Designing a nanobody against a plant decarboxylase

The starting design is a 125-residue nanobody that sits on a largely helical patch of its target, 2-oxo-4-hydroxy-4-carboxy-5-ureidoimidazoline decarboxylase from commelinids. All structures and binding effects here are computed, and only experiments could confirm them.

Target sequence: MATLTVEDVLRVNGSRRFAVALAAASPFGSLADALLAARRIWRNEVDVPGWLEAFAANPPIGTTSLSISKWSKEEQSVARSTATHSTAQDLSEWNAKYRDKFGFVFLICATGRTAPEVLAELKRRYANTMIVELEIAAEEELKITELRLAKLFSPETAAPRL

Starting nanobody: QVQLVESGGGSVQAGGSLRLSCAASGSTSSLKIMGWFRQAPGKEREGVAALYPNFGLAYYANSVKGRFTVSLDNAKNTVYLQMNSLKPEDTALYYCAAARNLGYLPLDPSYYDYWGQGTQVTVSA

This is the structural model for those sequences.
Amino acid sequence: MATLTVEDVLRVNGSRRFAVALAAASPFGSLADALLAARRIWRNEVDVPGWLEAFAANPPIGTTSLSISKWSKEEQSVARSTATHSTAQDLSEWNAKYRDKFGFVFLICATGRTAPEVLAELKRRYANTMIVELEIAAEEELKITELRLAKLFSPETAAPRL
Amino acid sequence: QVQLVESGGGSVQAGGSLRLSCAASGSTSSLKIMGWFRQAPGKEREGVAALYPNFGLAYYANSVKGRFTVSLDNAKNTVYLQMNSLKPEDTALYYCAAARNLGYLPLDPSYYDYWGQGTQVTVSA
């Protein structure tokens, strides 16, 4: 059985609305139960401001900030290792265009994706309407949340902290 | 670049109604959020209502829910605040505000880039 605090959930999703609801639904008997609850809550109980709060907690793809979290670095590892100078410049330019058009940062579950693949998807999604893109971004945030929940439930073999 | 001009303020007795207007002009390619704020004497500015135009979603302070309605006329770039069942507590200087970026606290003034000069609403007992 796993009891989650609001603080535990905020490590995996930056929406306080989501974190309060998921923590209140704990304890969970398994990761599978936690994922089912997370999907239901995210899709059905979190409003648009709650989605936007979560989006704002994610760093843009390719960010060089020293404070980027360990989990964000891992999630972007293939994209970061495959970026050329030219691709990194294009990502920076298109991230800015995307934010200008949609009002939130470009969100993609980047695990296993190369920099050219991320850039291609960013360009493709740039053509979407505001409402279509908002829903796609919310689903990408959920995928990120699911990966991070799995990490929270798993024993860490490389660098255990608990 | 973006100018906001409020109108429609005035004096009314408790229980009455007023409709505020906010005309937006200038080089607005896309305003992502628009809102109404108010400031009573001796108090801090507080959020009253906000609208995400591209999502058709509105948010209200608890003190005005069910009495106030925010709406947008896209053709005129004008945001309205319909205020019904007014109370003396609603007496304040009302401001229109807008932003180019989405905020997740729609009633928080820190998310807003552009502000009008304000229009006075006075509700007598």

Numbering runs sequentially along each chain, without an antibody scheme. In the binder's CDR1 loop, K32 hydrogen-bonds to the backbone of target D100 and K101 and rests against F102 and M130. In CDR2, Y52, N54, F55, L57 and Y59 cover a hydrophobic surface made of target V48, P49, L52, M130 and L134. In CDR3, L102 forms a backbone hydrogen bond with target G103, Y104 lies along the target helix from P49 to A56, and P106 meets target P49. Each mutant is made from the running best and compared with it.

Problem: How does Y52H change affinity for the target?

Solution: It probably lowers it sharply. The CDR2 tyrosine lies against target P49 and L52, whereas the mutant cannot be placed with confidence. A smaller, more polar ring may cover these nonpolar residues poorly.

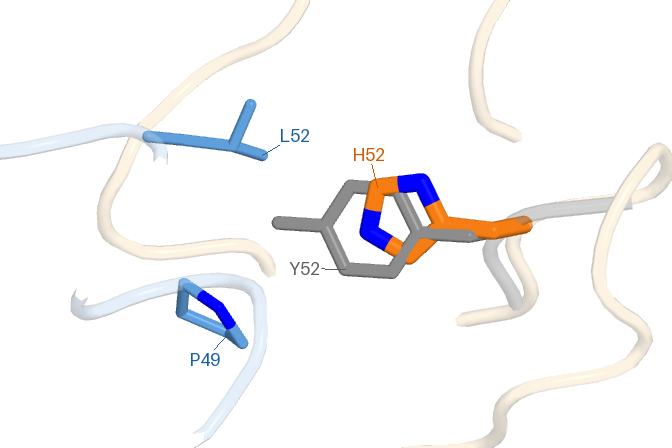
Y52H overlaid on the earlier pose near target P49 and L52, with the old side chain gray, the new one orange and target residues blue. These views use one predicted model apiece and draw its polar contacts as dashes; a bond that most other predictions lack is treated as absent in the text.

Problem: Are G103L and Y111N together bad news for binding?

Solution: No, they are predicted to be good news, and both enter the running best. In CDR3, binder position 103 only grazes target L52 before and after, and position 111 makes no lasting contact. The contacts do not explain the gain, and neither edit can be credited alone.

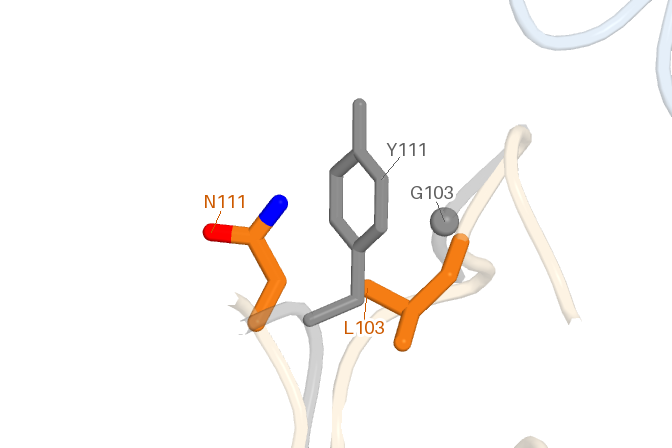
G103L and Y111N, with no target residue close enough to draw.

Problem: Does F55Y leave binding intact?

Solution: No, it severely impairs predicted binding. In the running best, this CDR2 phenylalanine touches target V48, M130, I131 and L134. Tyrosine keeps the last three but loses V48, perhaps because its added hydroxyl is awkward to accommodate among hydrophobic side chains.

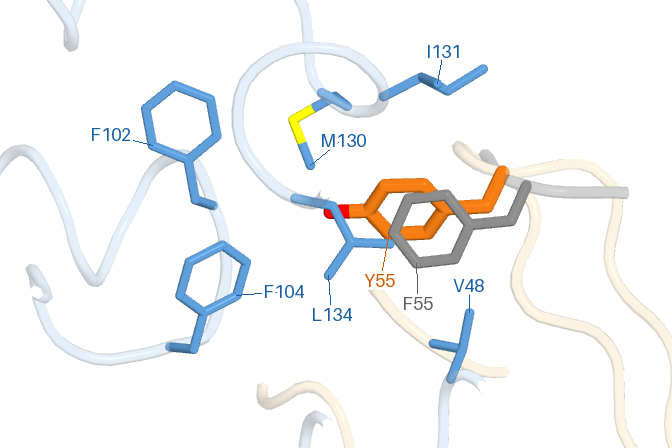
F55Y among target V48, M130, I131 and L134.

Problem: Tell me whether the mutant with Y52E and N54P gains or loses affinity.

Solution: It loses a great deal of predicted affinity. Binder Y52 covers target P49 and L52, and N54 meets target M130, but the mutant has no reliable pose. Glutamate brings charge to a nonpolar patch and proline restricts the CDR2 backbone, so either could be responsible.

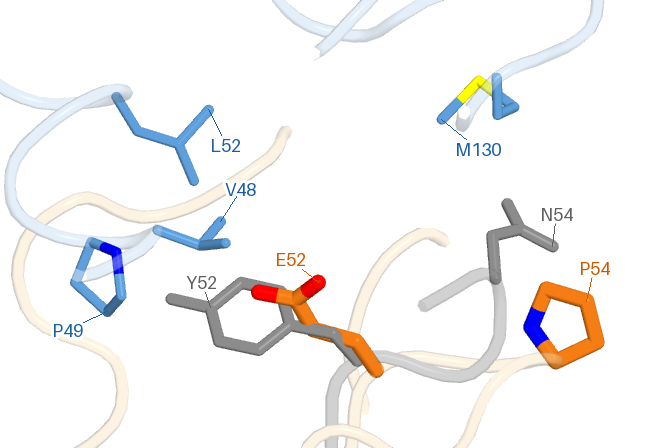
Y52E and N54P overlaid on the earlier pose, with target V48, P49, L52 and M130.

Problem: Suppose Y52H is introduced now that G103L and Y111N are present. What happens to binding?

Solution: It probably weakens greatly. The tyrosine's contacts with target P49 and L52 again give way to an uncertain placement, so the CDR3 edits do not appear to compensate.

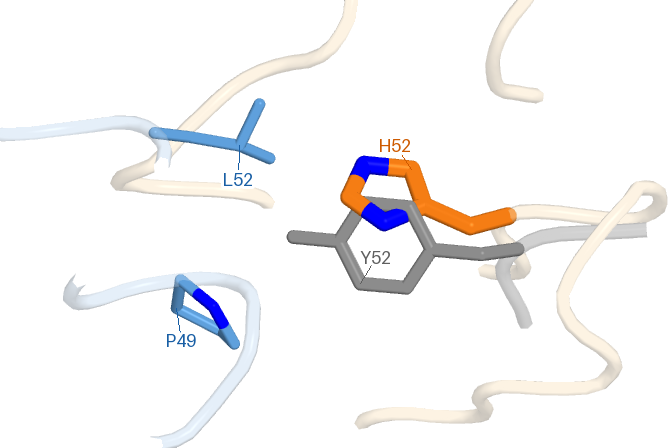
Y52H beside target P49 and L52.

Problem: How do L57I and P106A change affinity?

Solution: They probably lower it sharply. Binder L57 in CDR2 touches target V48, and P106 in CDR3 touches target P49, while the mutant finds no convincing pose. Isoleucine branches closer to the backbone, and alanine lacks proline's rigid ring. Either change might loosen the fit.

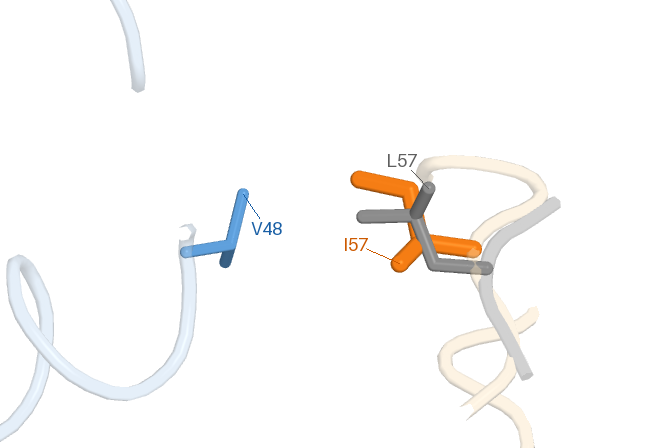
L57I beside target V48.

Problem: May I ask whether N54H is bad news for binding?

Solution: No, predicted binding improves, and N54H joins the running best. Both asparagine and histidine at this CDR2 site touch target M130. The partner is unchanged, but the ring may offer the methionine a broader surface.

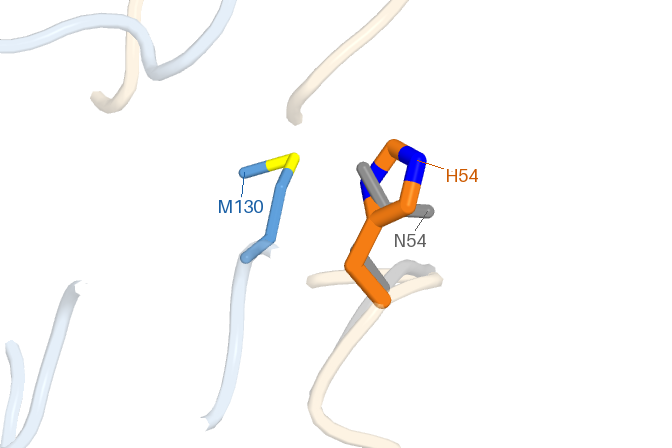
N54H beside target M130.

Problem: Do F55Y and L107Y leave binding intact?

Solution: No, modelled binding is much weaker. Tyrosine at binder position 55 again loses target V48, while position 107 in CDR3 has no stable contact either way. Elsewhere, binder Y59 gains target D47, but K32 loses target M130 and L102 loses its hydrogen bond to target G103. The earlier result for F55Y alone suggests it could account for the drop.

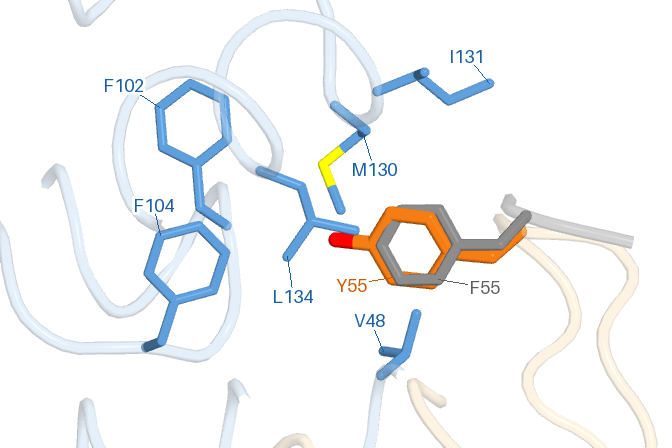
F55Y with target V48, F102, F104, M130, I131 and L134.

Problem: Tell me whether the mutant with F55Y and L105K gains or loses affinity.

Solution: Neither; predicted affinity is about the same, and the running best stays. This time the tyrosine keeps all four target partners, including V48. Binder position 105 in CDR3 makes no steady contact before or after, so why tyrosine fits here is unclear. Keeping contact with target V48 may matter more than the hydroxyl itself.

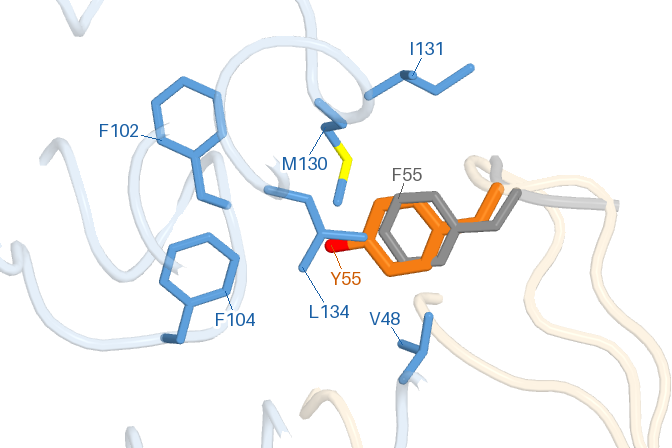
F55Y near target V48, M130, I131 and L134.

Problem: Suppose Y52H and F55Y are introduced together. What happens to binding?

Solution: It likely becomes far weaker. The original CDR2 rings span target V48, P49, L52, M130, I131 and L134, and the mutant cannot be placed reliably. This matches the behavior of Y52H alone.

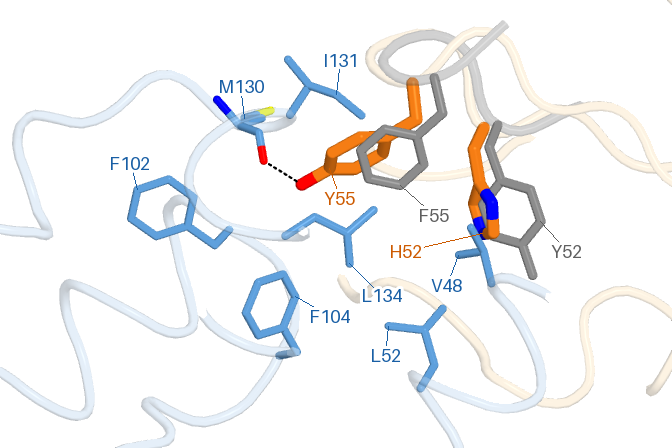
Y52H and F55Y with target V48, L52, M130, I131 and L134.

Problem: How do K32R and L57I change affinity?

Solution: They probably lower it. In the running best, K32 in CDR1 bonds to the backbone of target D100 and lies against F102 and M130. Arginine adds a bond to target K101 but trades those two nonpolar partners for target G103, and binder L102 loses its backbone bond. The lost contacts may outweigh the new ones. Binder I57 still touches target V48, though its effect cannot be separated.

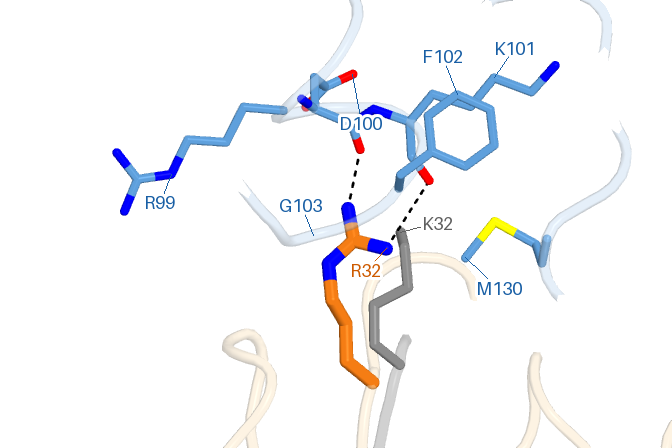
K32R with target D100, K101, F102, G103 and M130.

Problem: Is the pairing of F55L and Y59W bad news for binding?

Solution: Yes, it is predicted to be very bad news. In CDR2, leucine at 55 loses target V48, possibly because it has less reach than phenylalanine. Tryptophan at 59 keeps target P49 and adds D47, and binder K32 gains target G103. These additions do not appear to compensate, although neither edit is isolated.

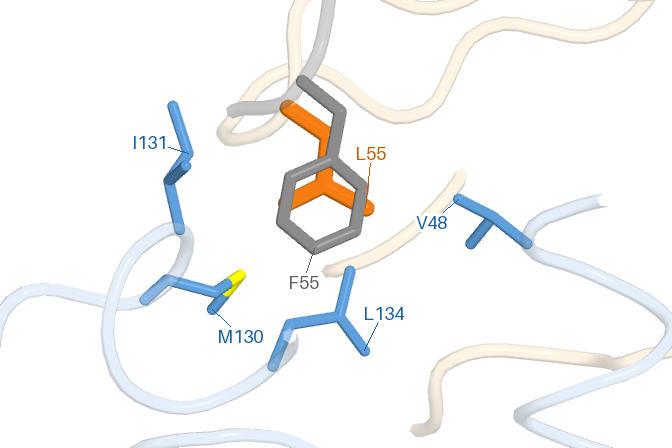
F55L among target V48, M130, I131 and L134.

Problem: Do K32H and H54F leave binding intact?

Solution: No, they are expected to impair it. Histidine at 32 bonds to the backbone of target K101 instead of D100, keeps F102 and M130, and adds G103. Phenylalanine at 54 still meets target M130, while binder P106 loses target P49. The binder may shift a little, through either edit.

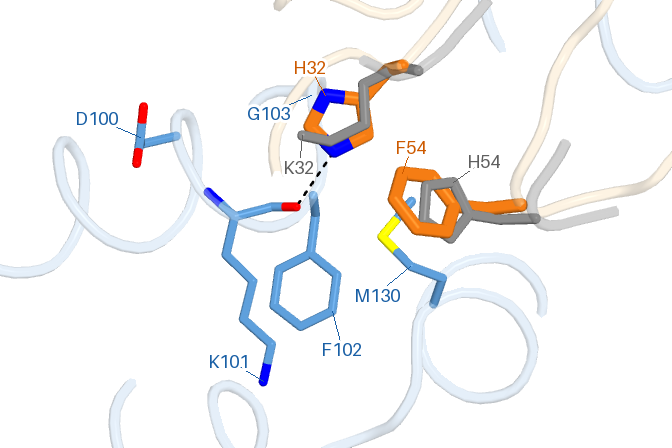
K32H and H54F with target D100, K101, F102, G103 and M130.

Problem: Tell me whether a Y52H mutant gains or loses affinity with N54H in place.

Solution: It loses heavily in the prediction. Once more, replacing the tyrosine that covers target P49 and L52 leaves no dependable pose, so the nearby H54 seems to offer no rescue.

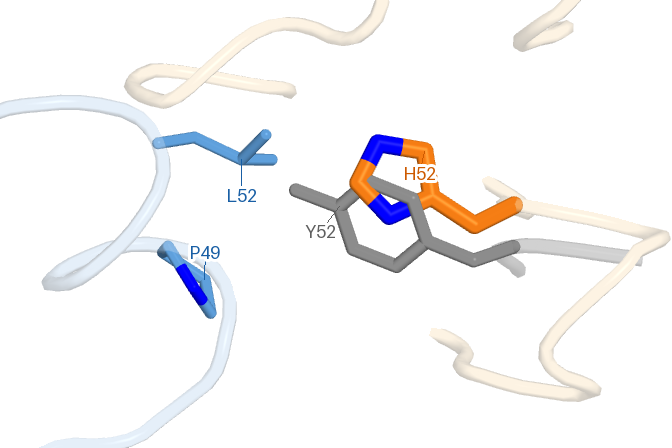
Y52H next to target P49 and L52.

Problem: Suppose L102F is introduced. What happens to binding?

Solution: It probably weakens. The CDR3 leucine nestles against target L52, G103, F104 and M130. Phenylalanine keeps these and adds target F102, but loses the backbone bond to target G103. Binder K32 also loses its bond to target D100, and P106 leaves target P49. The bulkier ring may prop the two backbones apart.

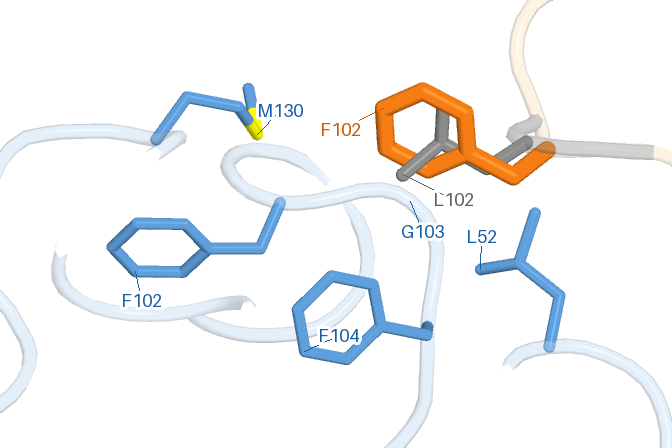
L102F among target L52, F102, G103, F104 and M130.

Problem: How do K32R and H54N change affinity?

Solution: They probably lower it. Arginine again bonds to target D100 and K101 while exchanging F102 and M130 for G103. Binder L102 loses its backbone bond, and Y104 loses target P49. H54N keeps contact with target M130 but undoes an earlier gain, so both edits may contribute.

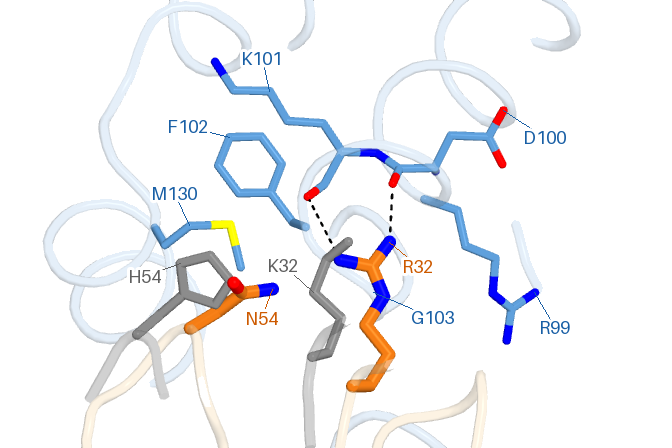
K32R and H54N with target D100, K101, F102, G103 and M130.

Problem: May I ask whether Y52W with F55L is bad news for binding?

Solution: Yes, computed binding is far weaker. Binder Y52 covers target P49 and L52, and F55 bridges target V48 and the M130 helix, whereas the mutant has no trustworthy pose. Enlarging one side chain and shrinking the other may spoil the shape of CDR2, even though both remain largely hydrophobic.

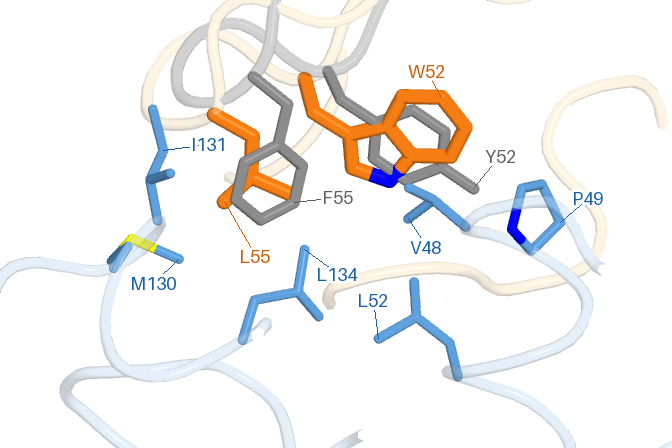
Y52W and F55L with target V48, P49, L52, M130, I131 and L134.

The best design overall carries G103L, Y111N and N54H. It is predicted to bind far better than the start, with moderate confidence in the modelled interface.

Final nanobody: QVQLVESGGGSVQAGGSLRLSCAASGSTSSLKIMGWFRQAPGKEREGVAALYPHFGLAYYANSVKGRFTVSLDNAKNTVYLQMNSLKPEDTALYYCAAARNLLYLPLDPSNYDYWGQGTQVTVSA

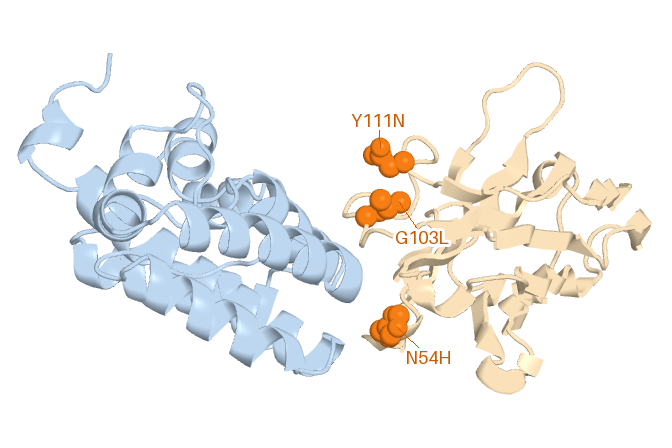
The final complex, with the target pale blue, the binder pale orange and the side chains that differ from the start as orange spheres.

Against this target, the predictions favor a close hydrophobic fit supported by hydrogen bonds to the target backbone. In CDR2, that means Y52 over target P49 and L52, histidine rather than asparagine at 54 beside target M130, and F55 reaching from target V48 to M130, I131 and L134. Binder K32 and L102 supply flexible side chains and the bonds to target D100 and G103. Binder L57, Y59, Y104 and P106 complete the cover of the target helix from V48 to A56, though none is tested alone. G103L and Y111N are favored as a pair, for reasons the contacts do not reveal.

The predictions argue against replacing binder Y52, against edits at 55 that give up target V48, and against an aromatic ring at 102. They also disfavor the mutants with arginine or histidine at 32. An added contact is a poor bargain here when it comes at the cost of existing packing or backbone bonds.